The target is human PRELI domain-containing protein 2 (PRELID2). The site lies across a set of beta strands and an adjoining loop, where charged side chains sit among hydrophobic ones. The binder is a 128-residue nanobody.

Target sequence: MGVSVDVHQVYKYPFEQVVASFLRKYPNPMDKNVISVKIMEEKRDESTGVIYRKRIAICQNVVPEILRKSLSTLVILCWKKVSILKVPNIQLEEESWLNPRERNMAIRSHCLTWTQYASMKEESVFRESMENPNWTEFIQRGRISITGVGFLNCVLETFASTFLRQGAQKGIRIMEMLLKEQCGAPLAE

Starting nanobody: EVQLVESGGGLVQPGGSLRLSCAASGFTFSSYNMYWVRQAPGKGLEWVSEISYSGSSTKYPDSVKGRFTISRDNAKNTLYLQMNSLRPEDTAVYYCARDTPEYWFALLEGSEPYFDYRGQGTLVTVSS

Predicted starting complex, target first:
């Protein structure tokens, strides 16, 4: 059992501008939770033009604050019982496949922290819009499955889905800010 | 919960027509591009049509172009596939699917596309 959050957004900017803004997304004044990002691997496939990249991001662990602010007694008990939720930072692995010829980019990330208790995975795609070649579609699915805390698994998954949704909205706001700053007003048509 | 329910399949003679329907619920249907895919006996999934979220743009592979027409009614949360001039090689179970990252990653990895949302599909058999 687990929870997932789906996001769909149309950025009214061309693919290349959206990807450039995505790649500059960190550090950003609106996203203080990402501490550092390091490129671990990059490969270019000459036959297709696809650029693969693996990055490791270190982020502040905001889970303890979210759990502590909960009004639910069960969530507070989970906070007190599971000490590994209190680690100061979490590590995320991100892989990306940028295809400039087809004007799409696929991104997969997962959490390297807490793997014996939880699976946290996110998959995203940027693509040129079928409706307007000057626009970019973004689709994303985040998934969390928690298995290591017994009867509190569902309670934690419910809170995690709220966190995923809020994070997705914050990511969209950051992207729109970067695009407006870099490229000006959105392209209407 | 996301649900996609396919209907309209059946047995038809070569050259015949069928119209498939897909009822969608549990998500904002009008925000997503949609696909029809099919699986012939003993084969992997094959993409057969794509339609944009508003319905203004469609794509088809050469194998069905000119014979199949995808459409959608966003007010009724329903996706359609009109299949004309059917051939025996069109025999398959047909599934509707939402545009999801899993589809893209299945293509990248060289595996069969997996769509997170599956109904039973609807069987189309074209035979004399």
């Amino acid at each position: 059992m687990g929870v997932s959050v789906d996001v769909h957004q149309v950025y009214k900017y061309p693919f290349e501008q959206v990807v450039a803004s995505f790649l500059r997304k960190y550090p950003n004044p609106m996203d203080k939770n990402v501490i550092s990002v390091k490129i671990m691997e990059e490969k270019r496939d000459e036959s297709t033009g696809v650029i693969y990249r693996k990055r490791i991001a270190i982020c502040q662990n905001v889970v303890p604050e979210i759990l502590r602010k909960s009004l639910s007694t069960l969530v507070i008990l989970c906070w007190k019982k599971v000490s590994i939720l209190k680690v100061p930072n979490i590590q995320l692995e991100e892989e990306s496949w940028l295809n400039p010829r087809e004007r799409n980019m696929a991104i997969r990330s997962h959490c390297l922290t807490w793997t014996q208790y939880a699976s946290m995975k996110e998959e995203s795609v940027f693509r040129e819009s079928m409706e307007n070649p000057n626009w970019t579609e973004f689709i994303q699915r985040g998934r969390i499955s928690i298995t290591g805390v017994g009867f509190l698994n569902c309670v934690l998954e419910t809170f995690a889905s709220t966190f995923l949704r809020q994070g997705a909205q914050k990511g969209i706001r950051i992207m729109e800010m970067l695009l407006k700053e870099q490229c000006g007003a959105p392209l209407a048509e | 919960e996301v649900q996609l329910v396919e209907s309209g399949g059946g047995l038809v003679q070569p050259g015949g027509s069928l119209r498939l329907s897909c009822a969608a619920s549990g998500f904002t249907f009008s925000s997503y591009n949609m696909y029809w895919v099919r699986q012939a006996p003993g084969k992997g999934l094959e993409w057969v049509s794509e339609i944009s979220y508003s319905g203004s743009s469609t794509k088809y592979p050469d194998s069905v172009k000119g014979r199949f027409t995808i459409s959608r009614d966003n007010a009724k949360n329903t996706l359609y596939l009109q299949m004309n001039s059917l051939r025996p090689e069109d025999t398959a179970v047909y599934y509707c699917a939402r545009d999801t990252p899993e589809y893209w990653f299945a293509l990248l990895e060289g595996s069969e596309p997996y769509f997170d949302y599956r109904g039973q599909g609807t069987l189309v058999t074209v035979s004399s």

All structures and binding outcomes here are computed predictions, not measurements. Numbering runs sequentially along each chain, without an antibody scheme.

At the start, the binder's CDR1 meets target H8 and E137, CDR2 lies against target M130 and E131, and the long CDR3 spreads over the strands.

## D99E/T100N

In CDR3, D99 forms a salt bridge with target R127 close to the like-charged E137, while T100 only grazes target I139 and R141. What is the expected binding outcome of D99E/T100N?

Probably greatly diminished binding. The candidate has no reliable placement on the target, so contacts cannot tell us which substitution is responsible. The starting design remains the running best.

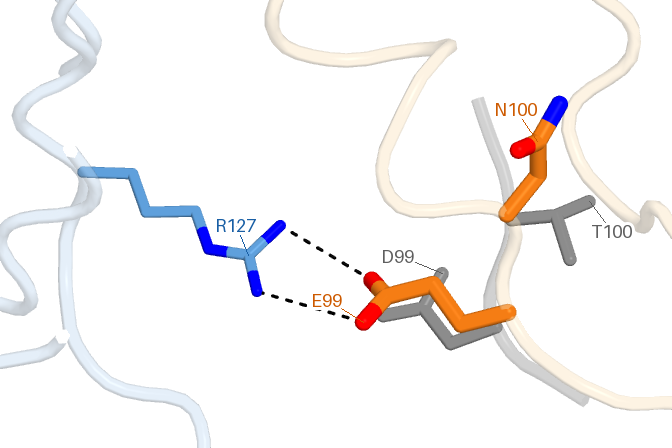
D99E/T100N near target R127, with the old binder laid onto the new pose; old side chains are gray, new ones orange and target residues blue. In every panel, a dashed line is a polar contact in that particular model; only those that persist from model to model count as bonds in the text.

## D99E/Y117P

Binder D99 pairs with target R127, and Y117, at the end of CDR3, hydrogen-bonds to target D6 and rests against R141. How would binding shift if the binder took on D99E/Y117P?

It is predicted to strengthen, and both substitutions carry forward. E99 keeps the salt bridge and reaches target I139, P117 makes no lasting contact, and binder E50 loses its bridge to R127. Glutamate's extra length may help, though neither substitution is isolated. Its acceptance here casts suspicion on T100N in the previous candidate.

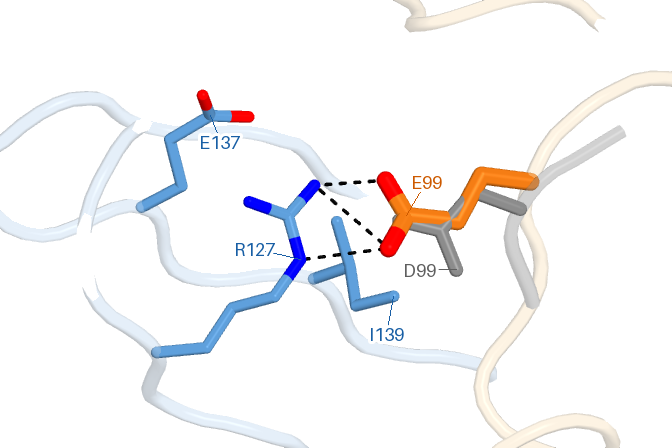
D99E with target R127, E137 and I139.

## P117V

Binder P117 has no regular partner on the target. Would you expect P117V to loosen the binder's hold?

No, the modelled hold tightens, and V117 joins the running best. Valine also stays clear of the target, so contacts do not explain the gain. Perhaps the base of CDR3 benefits from shedding proline's backbone restriction.

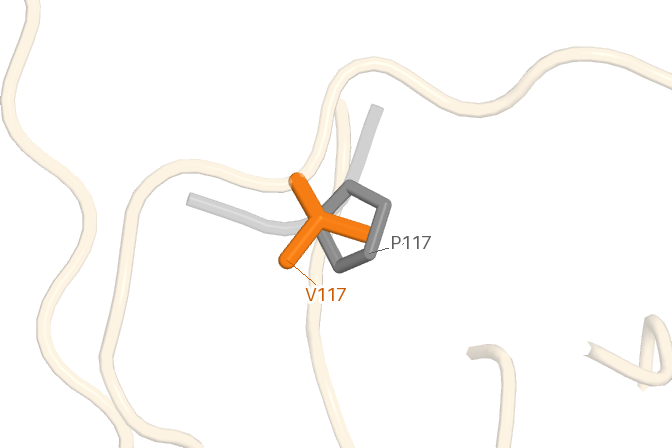
P117V, with no target residue near enough to draw.

## S111T/V117E

Neither S111 nor V117 in CDR3 touches the target consistently. Does S111T/V117E make the binder stickier?

No, it is predicted to be less sticky, and the pair is dropped. E117 bridges to target R141 but sits near the acidic D6, while binder S31, S56 and T100 each lose a contact. Repulsion and those losses may outweigh the new attraction.

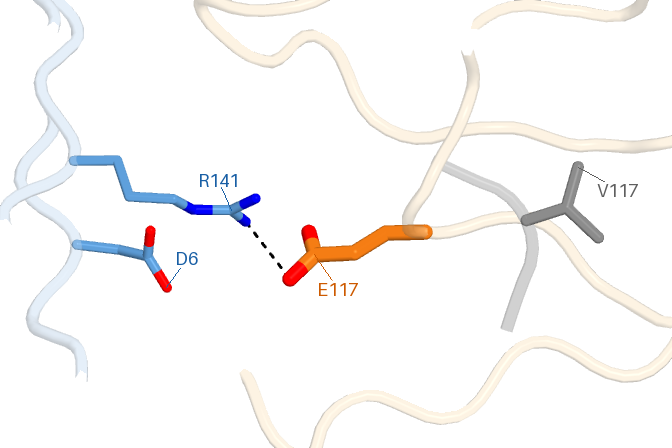
V117E with target D6 and R141.

## V117N

Binder V117 still lacks a lasting target contact. Does V117N reduce how well the binder holds on?

Yes, the computed hold is reduced, so valine stays. Asparagine finds no partner either, and binder S31 stops packing against target H8. The cause may be indirect, since valine favors an extended backbone more than asparagine does.

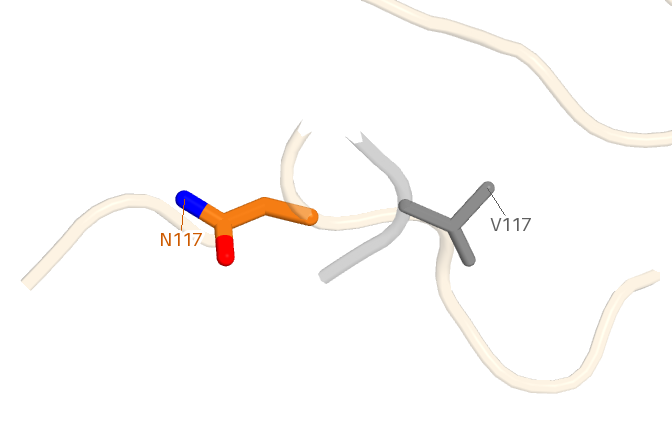
V117N, with no target residue in drawing range.

## N33F/Y53K/R98E/F105Q

In CDR1, N33 touches target M130 and hydrogen-bonds to E137. In CDR2, Y53 lies against target V10, E131 and E137. In CDR3, R98 pairs with target D6, and F105 covers target W97, A106, I107, R108 and E123. With N33F/Y53K/R98E/F105Q, is binding tightened or loosened?

Greatly loosened, by the look of the prediction, and nothing is kept. No dependable pose emerges. Placing an acid beside D6 while removing two aromatic contacts is plausibly costly, but the effects cannot be separated.

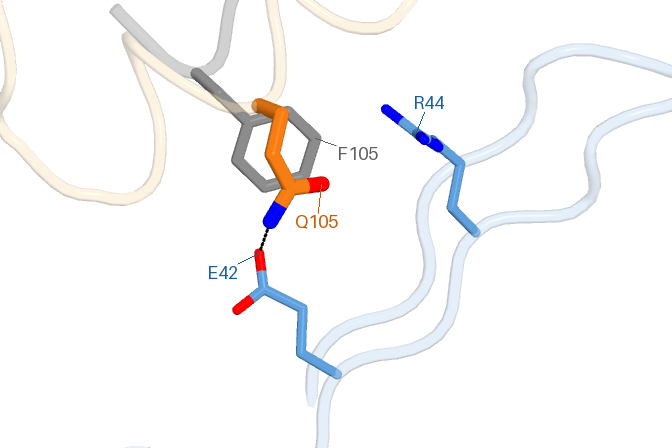
F105Q with target E42 and R44, the old binder overlaid on the new pose.

## E102Y/W104V/F105Y

In CDR3, E102 bridges to target R141 and R143, W104 lies on target N104, V125 and R127, and F105 occupies the patch around target W97. What binding outcome would you expect from E102Y/W104V/F105Y?

Sharply diminished binding is predicted, and the running best stands. The pose is too uncertain to read contacts from. Losing a charge and a broad ring together may undermine this stretch of the loop.

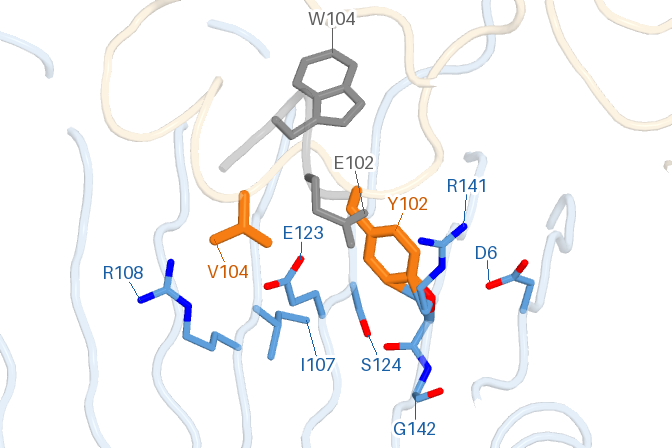
E102Y/W104V with target D6, I107, R108, E123, S124, R141 and G142.

## Y114E/V117Y

CDR3 residues Y114 and V117 both stay off the target. How would binding shift with Y114E/V117Y?

It would probably not shift, by the prediction, and neither is adopted. Y117 packs against and hydrogen-bonds to target R141, but binder T100 loses its packing there, as S31 does at target H8. The gains and losses may cancel.

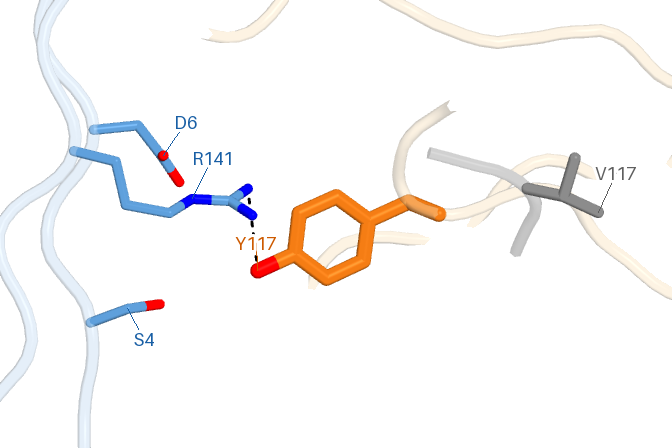
V117Y with target S4, D6 and R141, the old binder overlaid on the new pose.

## Y32W/E112T/Y114T/V117L

Y32 in CDR1 leans on target H8, whereas E112, Y114 and V117 in CDR3 have no stable contacts. Would you expect Y32W/E112T/Y114T/V117L to loosen the hold?

No, the predicted hold tightens slightly, and all four carry forward. W32 spans target D6, V7 and H8, and binder Y53 now reaches H8 too. The other new residues stay off the target, making the larger ring a plausible but unproven source of the gain.

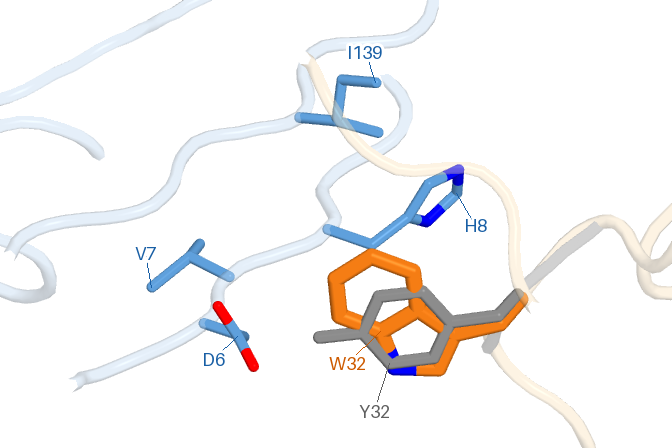
Y32W with target D6, V7, H8 and I139.

## R98N/E99Y/P101Y/F105D/D116Q

In CDR3, R98, E99 and D116 form salt bridges with target D6, R127 and R141, respectively. Binder P101 nestles against target E123, I139, Q140 and R141, and F105 against the target's W97 patch. Does R98N/E99Y/P101Y/F105D/D116Q make the binder stickier?

No, it is modelled as far less sticky and is discarded. No trustworthy pose remains. Removing complementary charges, enlarging a snug proline and turning a packing ring into an acid could each contribute.

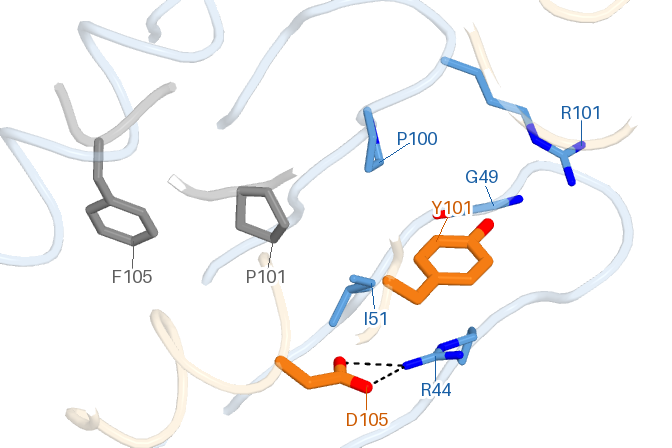
P101Y/F105D with target R44, G49, I51, P100 and R101, the old binder overlaid on the new pose.

## L108Y/S111K/T112E/F115W/L117E

Among these CDR3 positions, only L108 steadily touches the target, at W97. Does L108Y/S111K/T112E/F115W/L117E reduce the binder's hold?

No, the computed hold becomes slightly firmer, and this candidate is the new running best. Y108 packs against target V50, W97, N99 and A106 and hydrogen-bonds to target N99 and N104. A ring tipped with a hydroxyl seems suited to this partly polar patch, although its effect is not isolated. Meanwhile, binder E117 gains a bridge to target R141, close to D6, and binder E102 loses its own.

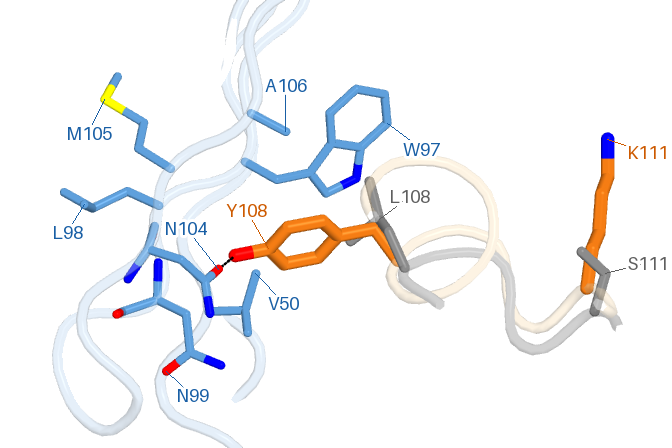
L108Y/S111K with target V50, W97, L98, N99, N104, M105 and A106.

## N33M/W104Y

Binder N33 touches target M130 and hydrogen-bonds to E137, while binder W104 covers target N104, V125 and R127. With N33M/W104Y, is binding tightened or loosened?

Seemingly neither in the prediction, so the running best stays. M33 keeps the M130 contact but gives up the hydrogen bond. Y104 retains much of tryptophan's packing and hydrogen-bonds to R127, suggesting that another aromatic ring can serve here.

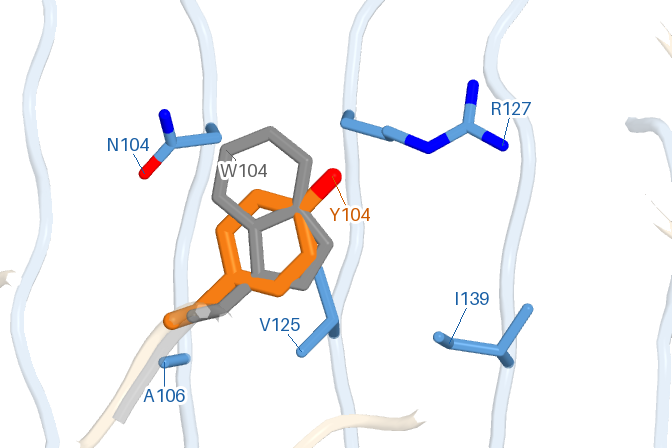
W104Y with target N104, A106, V125, R127 and I139.

## R98K/K111R

Binder R98 packs against and bridges to target D6, while K111 has no steady partner. What is the expected outcome of R98K/K111R?

Probably unchanged binding, and the pair is not kept. K98 loses the packing but preserves the salt bridge, which may be what matters most. R111 approaches the like-charged target R108 without an evident net cost.

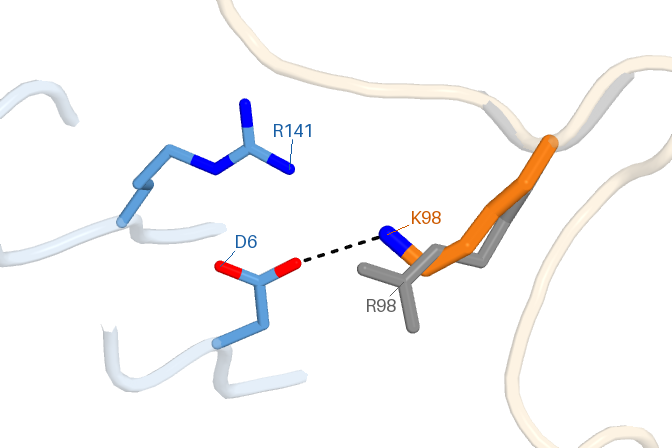
R98K with target D6 and R141.

## E50F/Y53T/F105Q

In CDR2, E50 touches target M130, and Y53 meets target H8, V10, E131 and E137. In CDR3, F105 fills the target's W97 patch. How would binding shift with E50F/Y53T/F105Q?

It is expected to weaken, and the candidate is set aside. F50 still touches M130, but T53 trades broad packing for hydrogen bonds to E131. Q105 keeps target W97 and E123 and hydrogen-bonds to the backbone of target I107 and S124. These polar contacts apparently do not repay the lost aromatic packing.

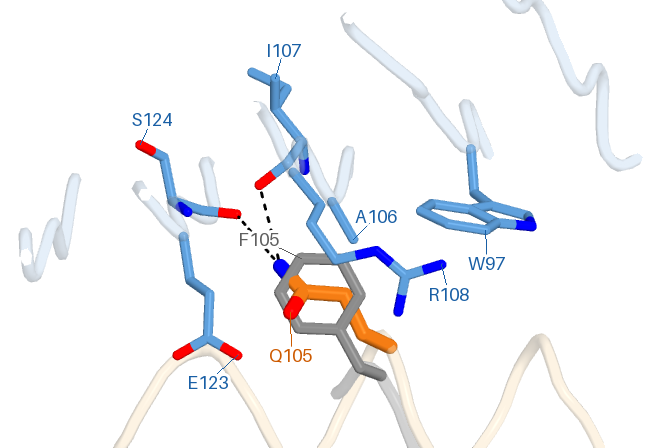
F105Q with target W97, A106, I107, R108, E123 and S124.

## T114Q

T114 in CDR3 makes no persistent target contact. Would you expect T114Q to loosen the hold?

No, the modelled hold is about the same, and threonine stays. Glutamine also remains off the target, which probably explains the indifference, although binder Y53 loses its packing against target E137.

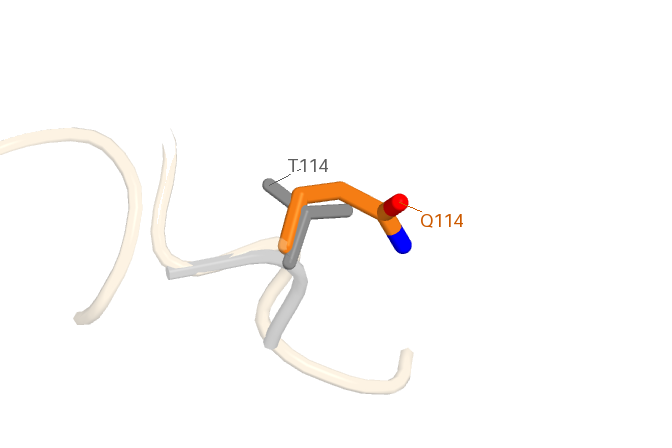
T114Q, with no target residue close enough to show.

## K59R/R98K

K59 in CDR2 has no lasting contact in the running best, and binder R98 pairs with target D6. Does K59R/R98K make the binder stickier?

No, it is predicted to be about equally sticky, and neither substitution is kept. R59 reaches target M130 and K98 again bridges to D6, while binder D116 loses its bridge to target R141. The exchange appears roughly even.

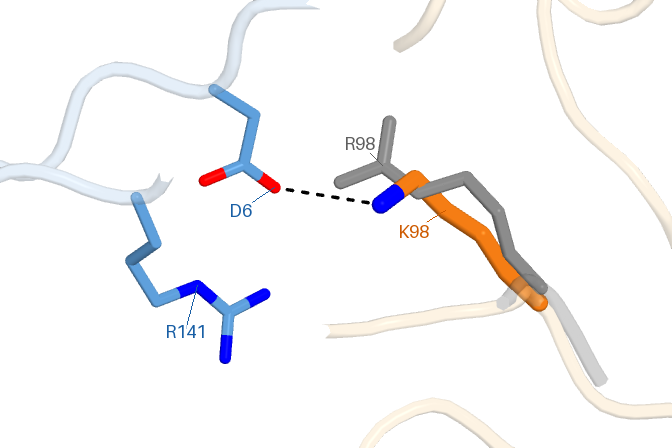
R98K beside target D6 and R141.

## The resulting design

The overall best carries Y32W/D99E/L108Y/S111K/Y114T/F115W/Y117E and is predicted to bind far better than the start, with a confidently modelled interface.

Final nanobody: EVQLVESGGGLVQPGGSLRLSCAASGFTFSSWNMYWVRQAPGKGLEWVSEISYSGSSTKYPDSVKGRFTISRDNAKNTLYLQMNSLRPEDTAVYYCARETPEYWFALYEGKEPTWDERGQGTLVTVSS

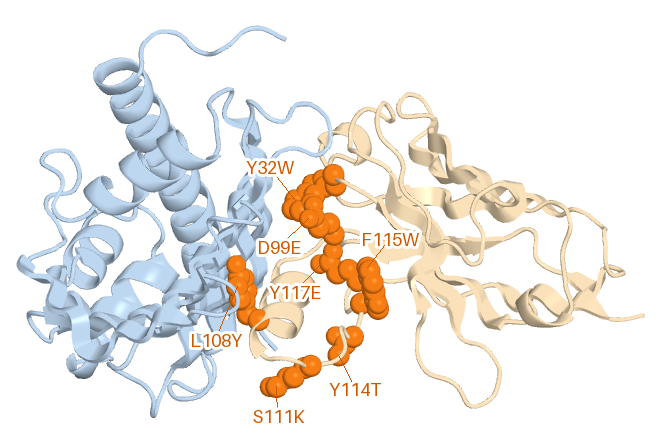
The whole final complex, with the target pale blue, the binder pale orange and side chains that differ from the start as orange spheres.

The predictions favor broad aromatic packing: binder W32 and Y53 around target H8, tryptophan or tyrosine at binder 104 over target V125, and binder F105 and Y108 around target W97. The best candidates also keep binder P101 against target I139 and the CDR2 serines hydrogen-bonded to the target's M130 and E131 loop.

Around that packing, they favor matched charges: arginine or lysine at binder 98 for target D6, an acid at binder 99 for target R127, and acidic CDR3 residues near target R141. Binder 114 is tolerant. At binder 117, valine outperforms proline and asparagine, while glutamate appears in both a weaker and a slightly stronger predicted binder.

The predictions disfavor replacing the rings at binder 53, 104 and 105 with nonaromatic side chains, stripping several salt bridges at once, and possibly asparagine at binder 100, though all of this evidence comes from combined substitutions. They favor adding contacts where the existing packing and charge pairing can largely stay in place.